# Editing a nanobody against a polyhydroxyalkanoic acid system protein

The starting design was a 116-residue nanobody (VHH), modelled against a polyhydroxyalkanoic acid system protein from Betaproteobacteria. It sat across a largely helical surface, with all three CDR loops in contact.

Target sequence: MSVITFQRKHGKSESDARAAAENMALQLKKEFDLEYVWDGEVMQFKRPGVSGELTLDKQNVILTIRLGLFLSALRPRIEREVHRFLDENFQA

Starting design: QLQLVESGGGLVQAGGSMRLSCAASGSISGELMGWHRQAPGKQRELVAAIFFSLIYYDDSVKGRFTISRDNTKNTVYLQMNSLKVEDTAVYYCARIDDNSDETIYWGQGTQVTVSS

Structure prediction before any mutation:
Amino acid sequence: MSVITFQRKHGKSESDARAAAENMALQLKKEFDLEYVWDGEVMQFKRPGVSGELTLDKQNVILTIRLGLFLSALRPRIEREVHRFLDENFQA
Amino acid sequence: QLQLVESGGGLVQAGGSMRLSCAASGSISGELMGWHRQAPGKQRELVAAIFFSLIYYDDSVKGRFTISRDNTKNTVYLQMNSLKVEDTAVYYCARIDDNSDETIYWGQGTQVTVSS
């Protein structure tokens, strides 16, 4: 199992940061079939082989991803895609 | 249960090419699909995998093998070029489901034999 953590400053209001996280979650659901639910300031998402959390605070978005045995072989590609999603949704 | 049926194996000379197919009985869209191989006396090893647009190759086959899939036909392919005697093995199509238990659904396998 591989665990990967990403962090970005978002520079957004609370409501705008939440909207950006929702948009990212919809992209993840569309491209990777990840279901998500909110638990307070934490978005939890999963599918077979992939799970994780996205946490919002006033300054940062923090994303933790856990990969199962076989998806760990794809880790470098997955990291690249996550950077792309974060850049598209949380950076100008 | 998803059923997987491999085809396309056989005998080929070193340096030759071969294309394997894996027909699935249901949708493979969104599934982690892979090709594994098992040579005599060795453990089954992952050769290539595909997950949405993401692709993995074992270093021993990189540049020679290409994995692809056609979701409309529920089929995964393995194009094998520049084949070597060391590529001789039974090749298995696989779908990995429920990674918490690491359940793998295997096809029955297709023999690939590379002669010198």

Residues are numbered sequentially along each chain, not by an antibody scheme. In CDR2, Phe51, Phe52, Leu54 and Tyr56 covered a patch that included target Phe32, Arg47, Leu71 and Leu74. Binder Leu32 in CDR1 and Ile96 and Ile104 in CDR3 gathered around target Phe70, while the backbones of binder Gly30 and Ile55 hydrogen-bonded to target Arg47 and Arg77, respectively.

Every structure, and every verdict on whether binding rose, fell or held, was computed rather than measured. Each variant was made from the best design so far, called the parent.

## Serine 53 to arginine

Changing serine 53 to arginine in the binder produced tighter predicted binding than the parent showed. Ser53, in CDR2, had made no lasting contact. The arginine formed salt bridges with target Glu31 and Glu81 and lay against target Phe32, gains that apparently outweighed the nearby positive charge of target Arg84. This variant became the parent.

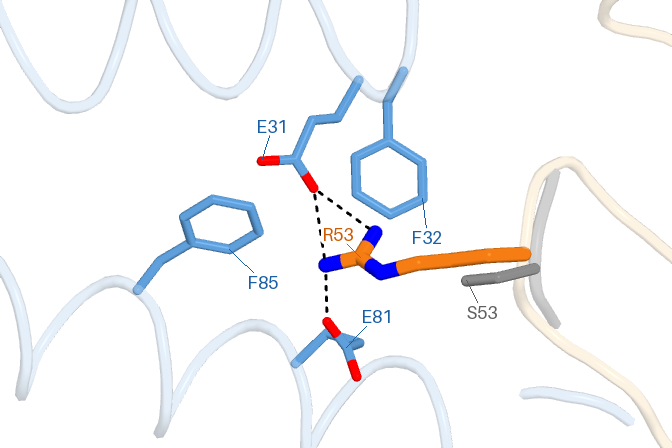
Serine 53 to arginine, with the old side chain gray, the new one orange, and target Glu31, Phe32, Glu81 and Phe85 blue. Here and below, any dashes link polar atoms that lie close in one sampled model; the text follows the consensus of the predictions, so the two can differ.

## Glutamate 102 to methionine

With glutamate 102 to methionine, modelled binding to the target got worse. Both side chains at this CDR3 position rested on target Leu69 and Phe70, so the contacts did not explain the loss. The parent kept Glu102.

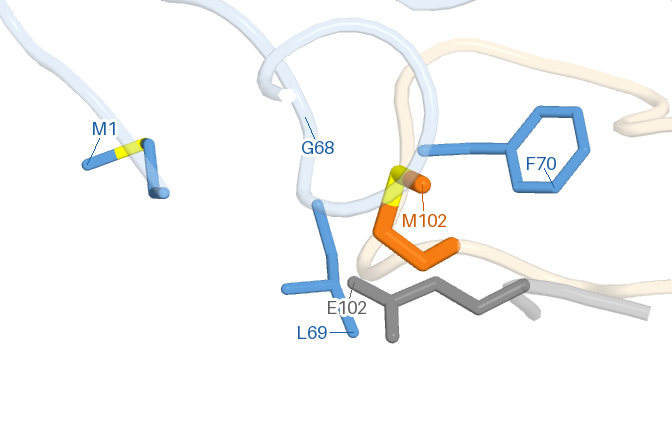
Glutamate 102 to methionine, beside target Gly68, Leu69 and Phe70.

## Glycine 30 to tyrosine

What glycine 30 to tyrosine did was reduce predicted binding. This CDR1 position kept its backbone hydrogen bond to target Arg47, and the new ring leaned on target Asp33, but binder Phe52 lost touch with Arg47. A bulky ring may have been a poor neighbour for a carboxylate that prefers water. The edit was dropped.

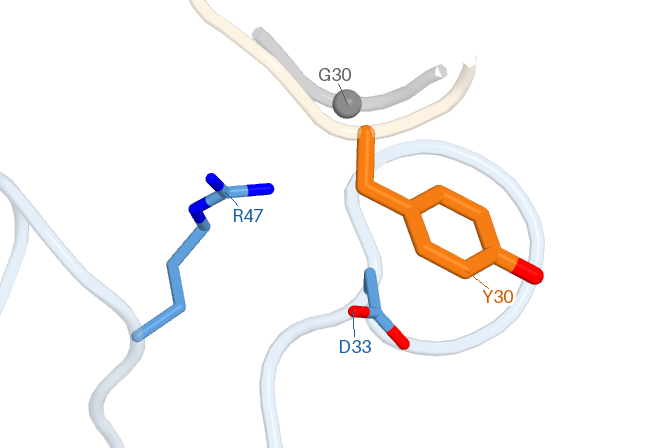
Glycine 30 to tyrosine, with target Asp33 and Arg47.

## Glycine 30 to glutamine

After glycine 30 to glutamine, the binder was predicted to hold the target about as tightly as the parent did. Glutamine preserved the backbone bond to target Arg47 and both touched and hydrogen-bonded to target Asp33. That bond perhaps only repaid the cost of ordering a flexible side chain. Gly30 stayed.

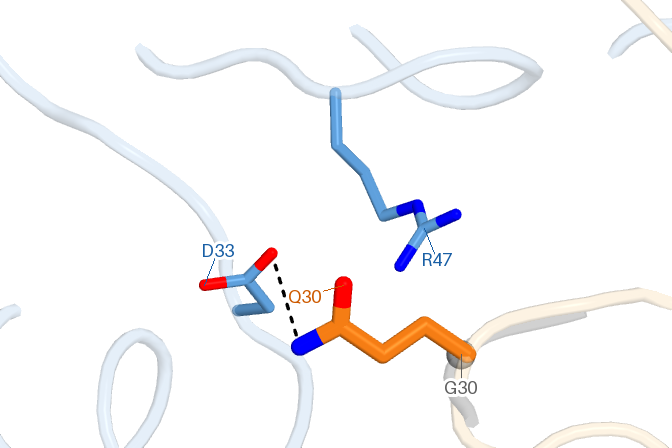
Glycine 30 to glutamine, with target Asp33 and Arg47.

## Aspartate 98 to proline

As a result of aspartate 98 to proline, computed affinity decreased. Asp98, in CDR3, had hydrogen-bonded to the backbone of target Gly49, Leu69, Phe70 and Leu71, the last three at the start of a helix, where a carboxylate can cap exposed amides. Proline instead lay against target Pro48 and Gly49 and made a main-chain bond with Phe70.

Elsewhere, binder Ala49 and Tyr56 reached target Phe70 and binder Asn99 bonded to the backbone of target Leu69, while binder Leu32, Phe51 and Leu54 each lost a contact. In this parent the exchange seemed not to pay, and Asp98 was retained.

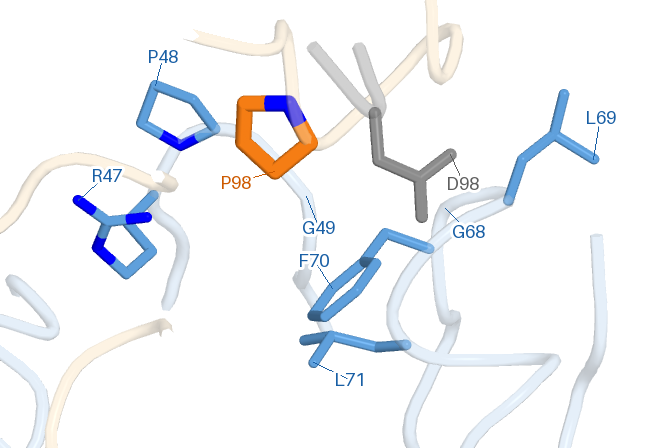
Aspartate 98 to proline, among target Pro48, Gly49, Leu69, Phe70 and Leu71.

## Tyrosine 56 to leucine and asparagine 99 to aspartate

Tyrosine 56 to leucine and asparagine 99 to aspartate together produced tighter modelled binding than the parent had. In CDR2, Leu56 kept tyrosine's contact with target Ala73 but not with Leu74, which binder Phe51 also left. In CDR3, Asn99 had only grazed target Gly49, whereas Asp99 settled against Pro48. Neither edit was tested alone, so the gain could not be assigned. Both were carried forward.

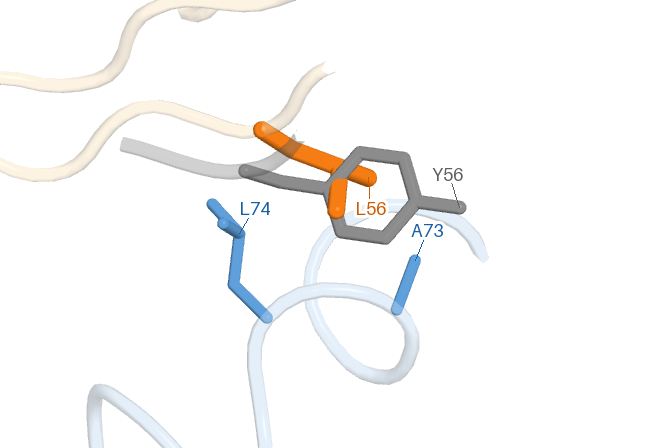
Tyrosine 56 to leucine, with target Ala73 and Leu74.

## Leucine 56 to isoleucine

When it came to leucine 56 to isoleucine, predicted binding stayed where it was. The side chain traded target Ala73 for Leu74, and binder Phe51 regained Leu74 as well. Either aliphatic shape appeared acceptable here, and the parent kept Leu56.

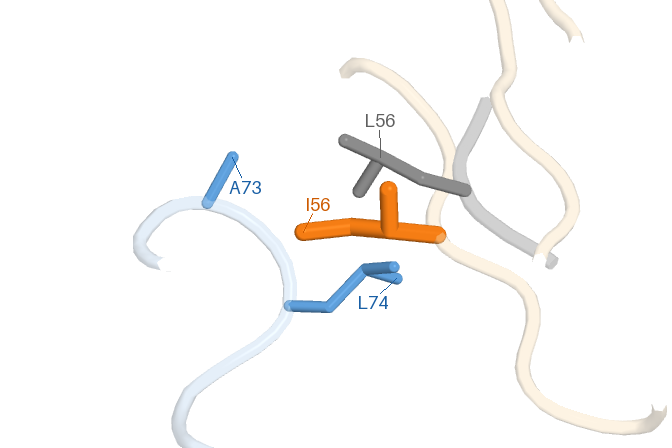
Leucine 56 to isoleucine, with target Ala73 and Leu74.

## Phenylalanine 51 to glutamate

The effect of phenylalanine 51 to glutamate was to reduce predicted binding sharply. The ring had lain against target Arg47 and Leu71, and the variant could not be placed reliably on the target. Although glutamate can pair with arginine, losing the ring and bringing a charge beside leucine probably cost too much. The edit was discarded.

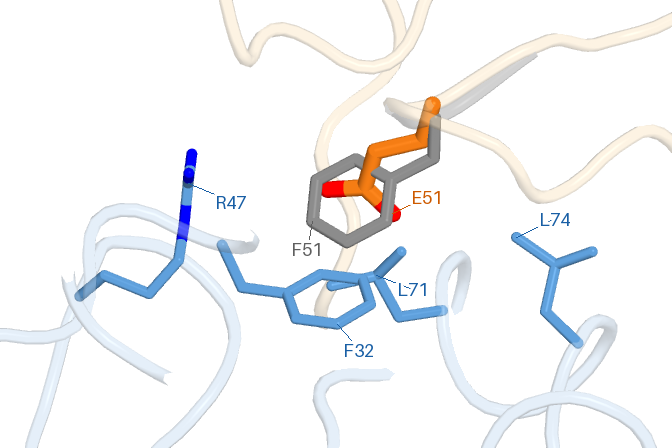
Phenylalanine 51 to glutamate, laid onto the parent's pose near target Phe32, Arg47, Leu71 and Leu74.

## Phenylalanine 51 to arginine and aspartate 98 to arginine

After phenylalanine 51 to arginine and aspartate 98 to arginine, the binder was expected to hold on far more loosely than the parent. No dependable pose emerged. The edits removed both the ring that met target Arg47 and Leu71 and the carboxylate that bonded to the target backbone from Leu69 to Leu71. Either could have been responsible, and neither was kept.

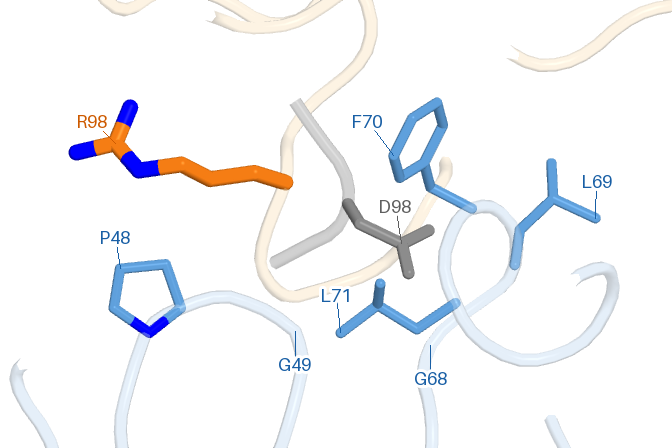
Aspartate 98 to arginine, with target Pro48, Gly49, Leu69, Phe70 and Leu71.

## Leucine 54 to arginine

As a result of leucine 54 to arginine, computed affinity fell steeply. Leu54 had sat against target Phe32 and Leu74, and with arginine the binder's placement became uncertain. This hydrophobic patch probably could not accommodate a charged group. The parent was unchanged.

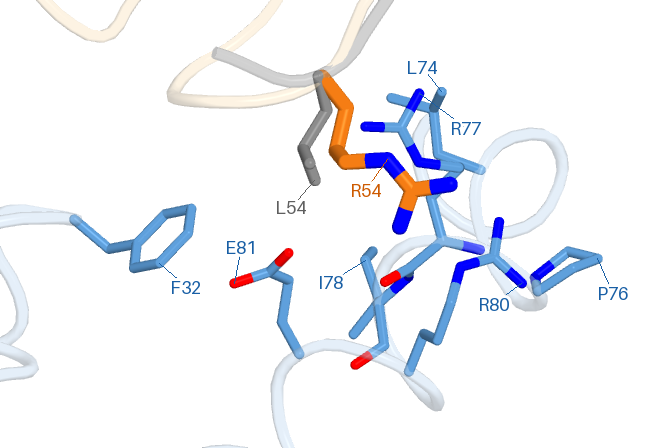
Leucine 54 to arginine, laid onto the parent's pose near target Phe32, Leu74, Arg77, Ile78 and Glu81.

## Glycine 30 to leucine and leucine 56 to tyrosine

Compared with the parent, glycine 30 to leucine combined with leucine 56 to tyrosine produced looser predicted binding. Leu30 kept the backbone bond to target Arg47 and touched target Asp33, which binder Phe52 no longer reached. Tyr56 still met target Ala73, and both it and binder Phe51 recovered target Leu74. This variant alone could not separate the edits, and both were dropped.

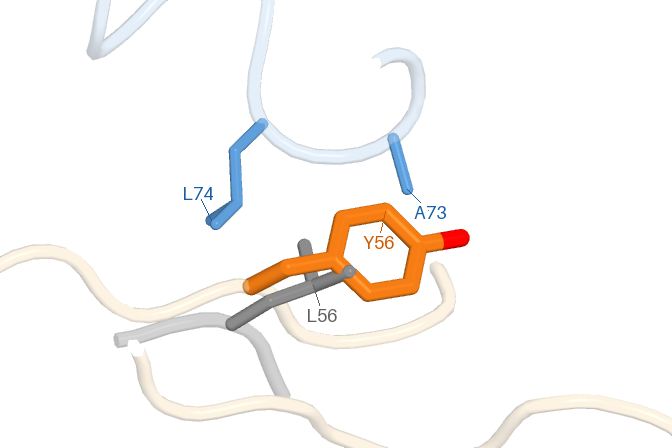
Leucine 56 to tyrosine, with target Ala73 and Leu74.

## Glycine 30 to leucine

With glycine 30 to leucine by itself, modelled binding got worse. Leu30 again retained the bond to target Arg47 and replaced binder Phe52 against target Asp33, so this edit could have accounted for the previous loss. As with tyrosine, largely nonpolar bulk seemed to disturb Phe52 without supplying the hydrogen bond that glutamine had offered. Gly30 remained.

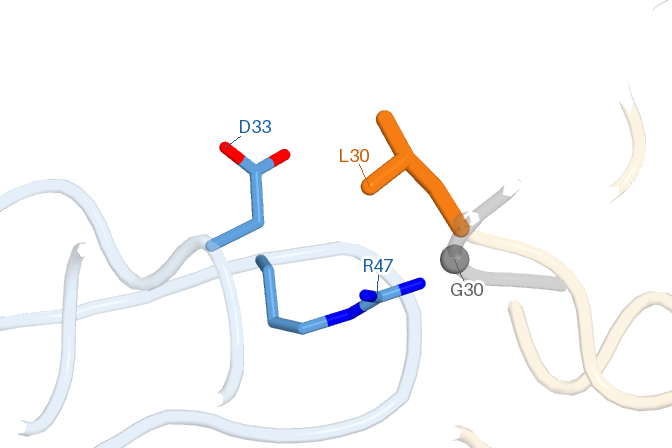
Glycine 30 to leucine, with target Asp33 and Arg47.

## Arginine 53 to proline

What arginine 53 to proline did was cut predicted binding severely. Proline could not reproduce the salt bridges to target Glu31 and Glu81, and no convincing complex was found. It may also have given up the contact with target Phe32 and distorted the CDR2 backbone. Arg53 was retained.

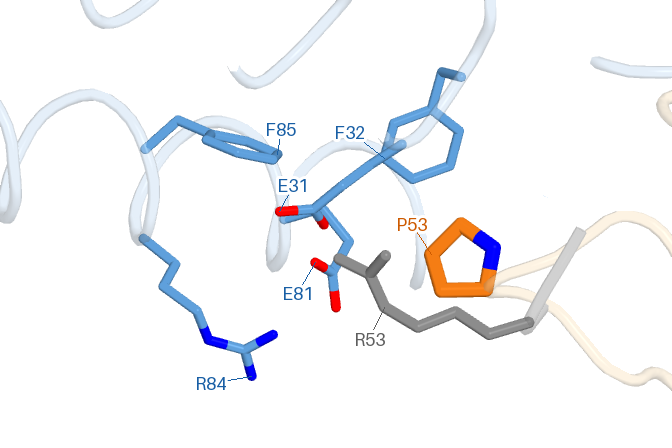
Arginine 53 to proline, laid onto the parent's pose near target Glu31, Phe32, Glu81 and Arg84.

## Phenylalanine 52 to asparagine and leucine 56 to isoleucine

After phenylalanine 52 to asparagine and leucine 56 to isoleucine, the binder's modelled grip was much looser than the parent's. Phe52 had spanned target Glu31, Phe32, Asp33 and Arg47, and Leu56 had touched target Ala73, but the variant had no trustworthy pose. Since isoleucine alone had been neutral in this same parent, replacing the broad ring with a small polar amide was the likely cause. Neither edit went forward.

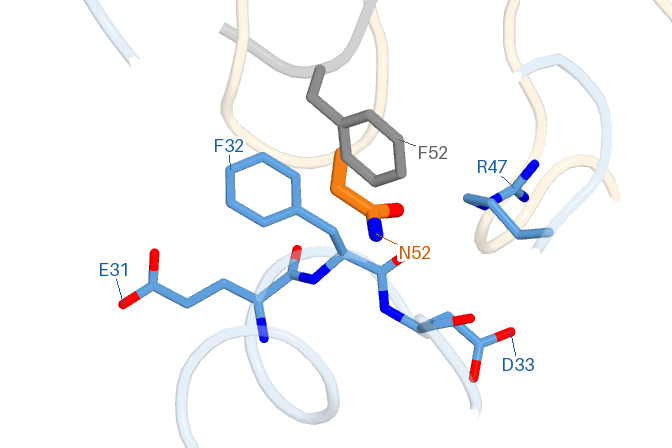
Phenylalanine 52 to asparagine, with target Glu31, Phe32, Asp33 and Arg47.

## Aspartate 98 to proline, alongside Leu56 and Asp99

As a result of aspartate 98 to proline in this parent, computed affinity increased. Aspartate's side-chain bonds to the backbone of target Leu69, Phe70 and Leu71 gave way to main-chain bonds with Leu69 and Phe70, and the proline nestled against target Pro48 and Gly49. Binder Ala49 and Phe51 gained target Phe70, while binder Leu32 and Ile96 each lost a contact. Target Arg77 lost its bond to binder Ile55 and now lay near the like-charged binder Arg53.

The same edit had lowered predicted binding with Tyr56 and Asn99 present. Its value therefore appeared to depend on one or both of those positions, perhaps through the way CDR3 settled. This variant became the parent.

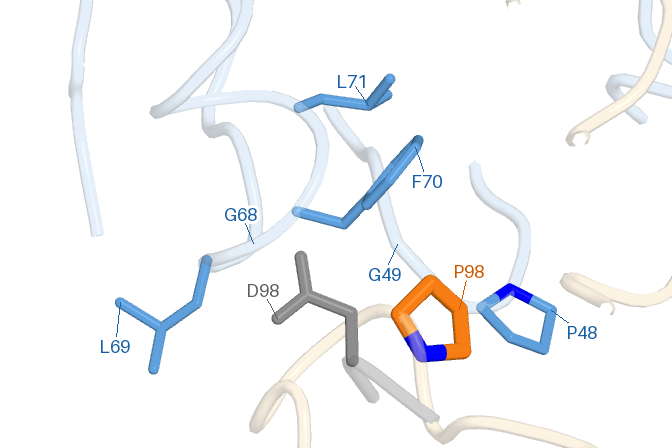
Aspartate 98 to proline, with target Pro48, Gly49, Gly68, Leu69, Phe70 and Leu71.

## Leucine 54 to aspartate

Leucine 54 to aspartate produced far looser predicted binding than the parent showed. Leucine had rested on target Phe32 and Arg77. Aspartate touched target Leu74 and formed a salt bridge with Arg77, but both it and binder Arg53 lost Phe32. Charges of both signs had now fared badly here, suggesting that nonpolar coverage mattered more than an ion pair. The edit was discarded.

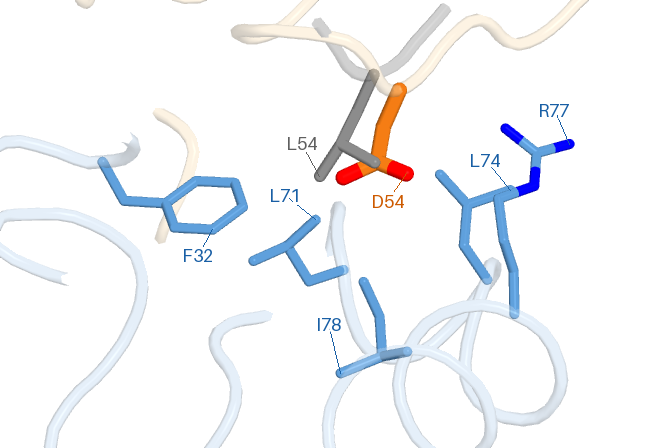
Leucine 54 to aspartate, among target Phe32, Leu71, Leu74, Arg77 and Ile78.

## Alanine 49 to valine and phenylalanine 52 to tryptophan

With alanine 49 to valine and phenylalanine 52 to tryptophan, modelled binding got much worse. The pose shifted, and Val49 in CDR2 lacked alanine's contact with target Phe70. Trp52 kept target Phe32 but left Asp33 and Arg47 for Leu28, Glu81, Val82 and Phe85. Binder Phe51 exchanged target Arg47 and Phe70 for Phe32, while binder Arg53 left Phe32 and reached target Phe85 and Glu88. Either larger side chain might have forced the move, and neither was kept.

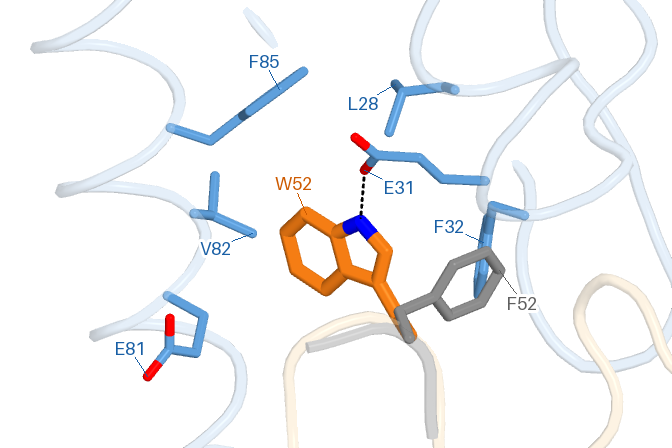
Phenylalanine 52 to tryptophan, with the old binder laid onto the new pose near target Leu28, Phe32, Glu81, Val82 and Phe85.

## Leucine 54 to phenylalanine

The effect of leucine 54 to phenylalanine was to boost predicted binding. The ring preserved leucine's contacts with target Phe32 and Arg77 and extended to Leu71, Ile78 and Glu81. It probably filled the space between the target's helices more completely without burying a charge. The edit was kept.

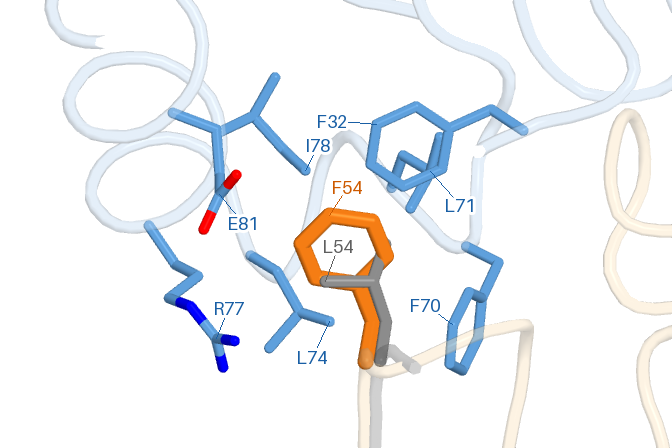
Leucine 54 to phenylalanine, among target Phe32, Leu71, Arg77, Ile78 and Glu81.

## The final design and what the target favors

The best design carried Arg53, Phe54, Leu56, Pro98 and Asp99. It was predicted to bind far better than the starting design, and its interface was modelled with confidence.

Final design: QLQLVESGGGLVQAGGSMRLSCAASGSISGELMGWHRQAPGKQRELVAAIFFRFILYDDSVKGRFTISRDNTKNTVYLQMNSLKVEDTAVYYCARIDPDSDETIYWGQGTQVTVSS

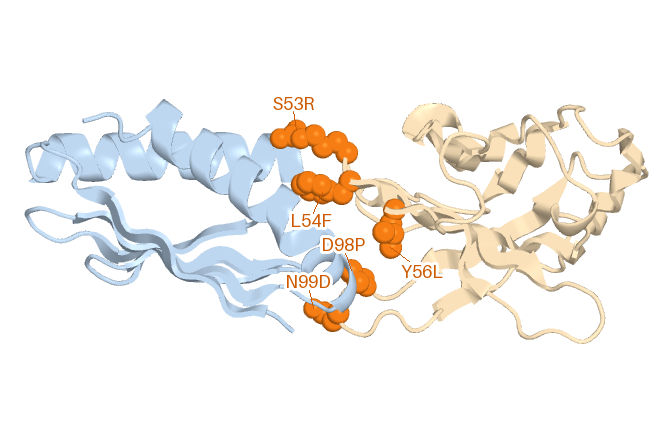
The final complex, with the target pale blue, the binder pale orange and the side chains that differ from the start as orange spheres.

The predictions favored an aromatic CDR2 core, with phenylalanines at binder positions 51, 52 and 54 covering target Phe32, Arg47, Leu71 and Ile78. Beside it they favored arginine at 53, bridging target Glu31 and Glu81. Target Phe70 formed a second hydrophobic anchor, surrounded by binder Leu32, Ala49, Phe51 and Leu56. In CDR3, Pro98, Asp99 and Asp101 hydrogen-bonded to the target backbone at Gly49, Leu69 and Phe70, though proline was favored only once Leu56 and Asp99 were present.

The predictions argued against charge at binder positions 51 or 54, a small polar residue at 52, proline at 53, hydrophobic bulk at 30, methionine at 102, and enlarging 49 and 52 together. Overall, they favored keeping the target's nonpolar patch covered and pairing charges at its rim.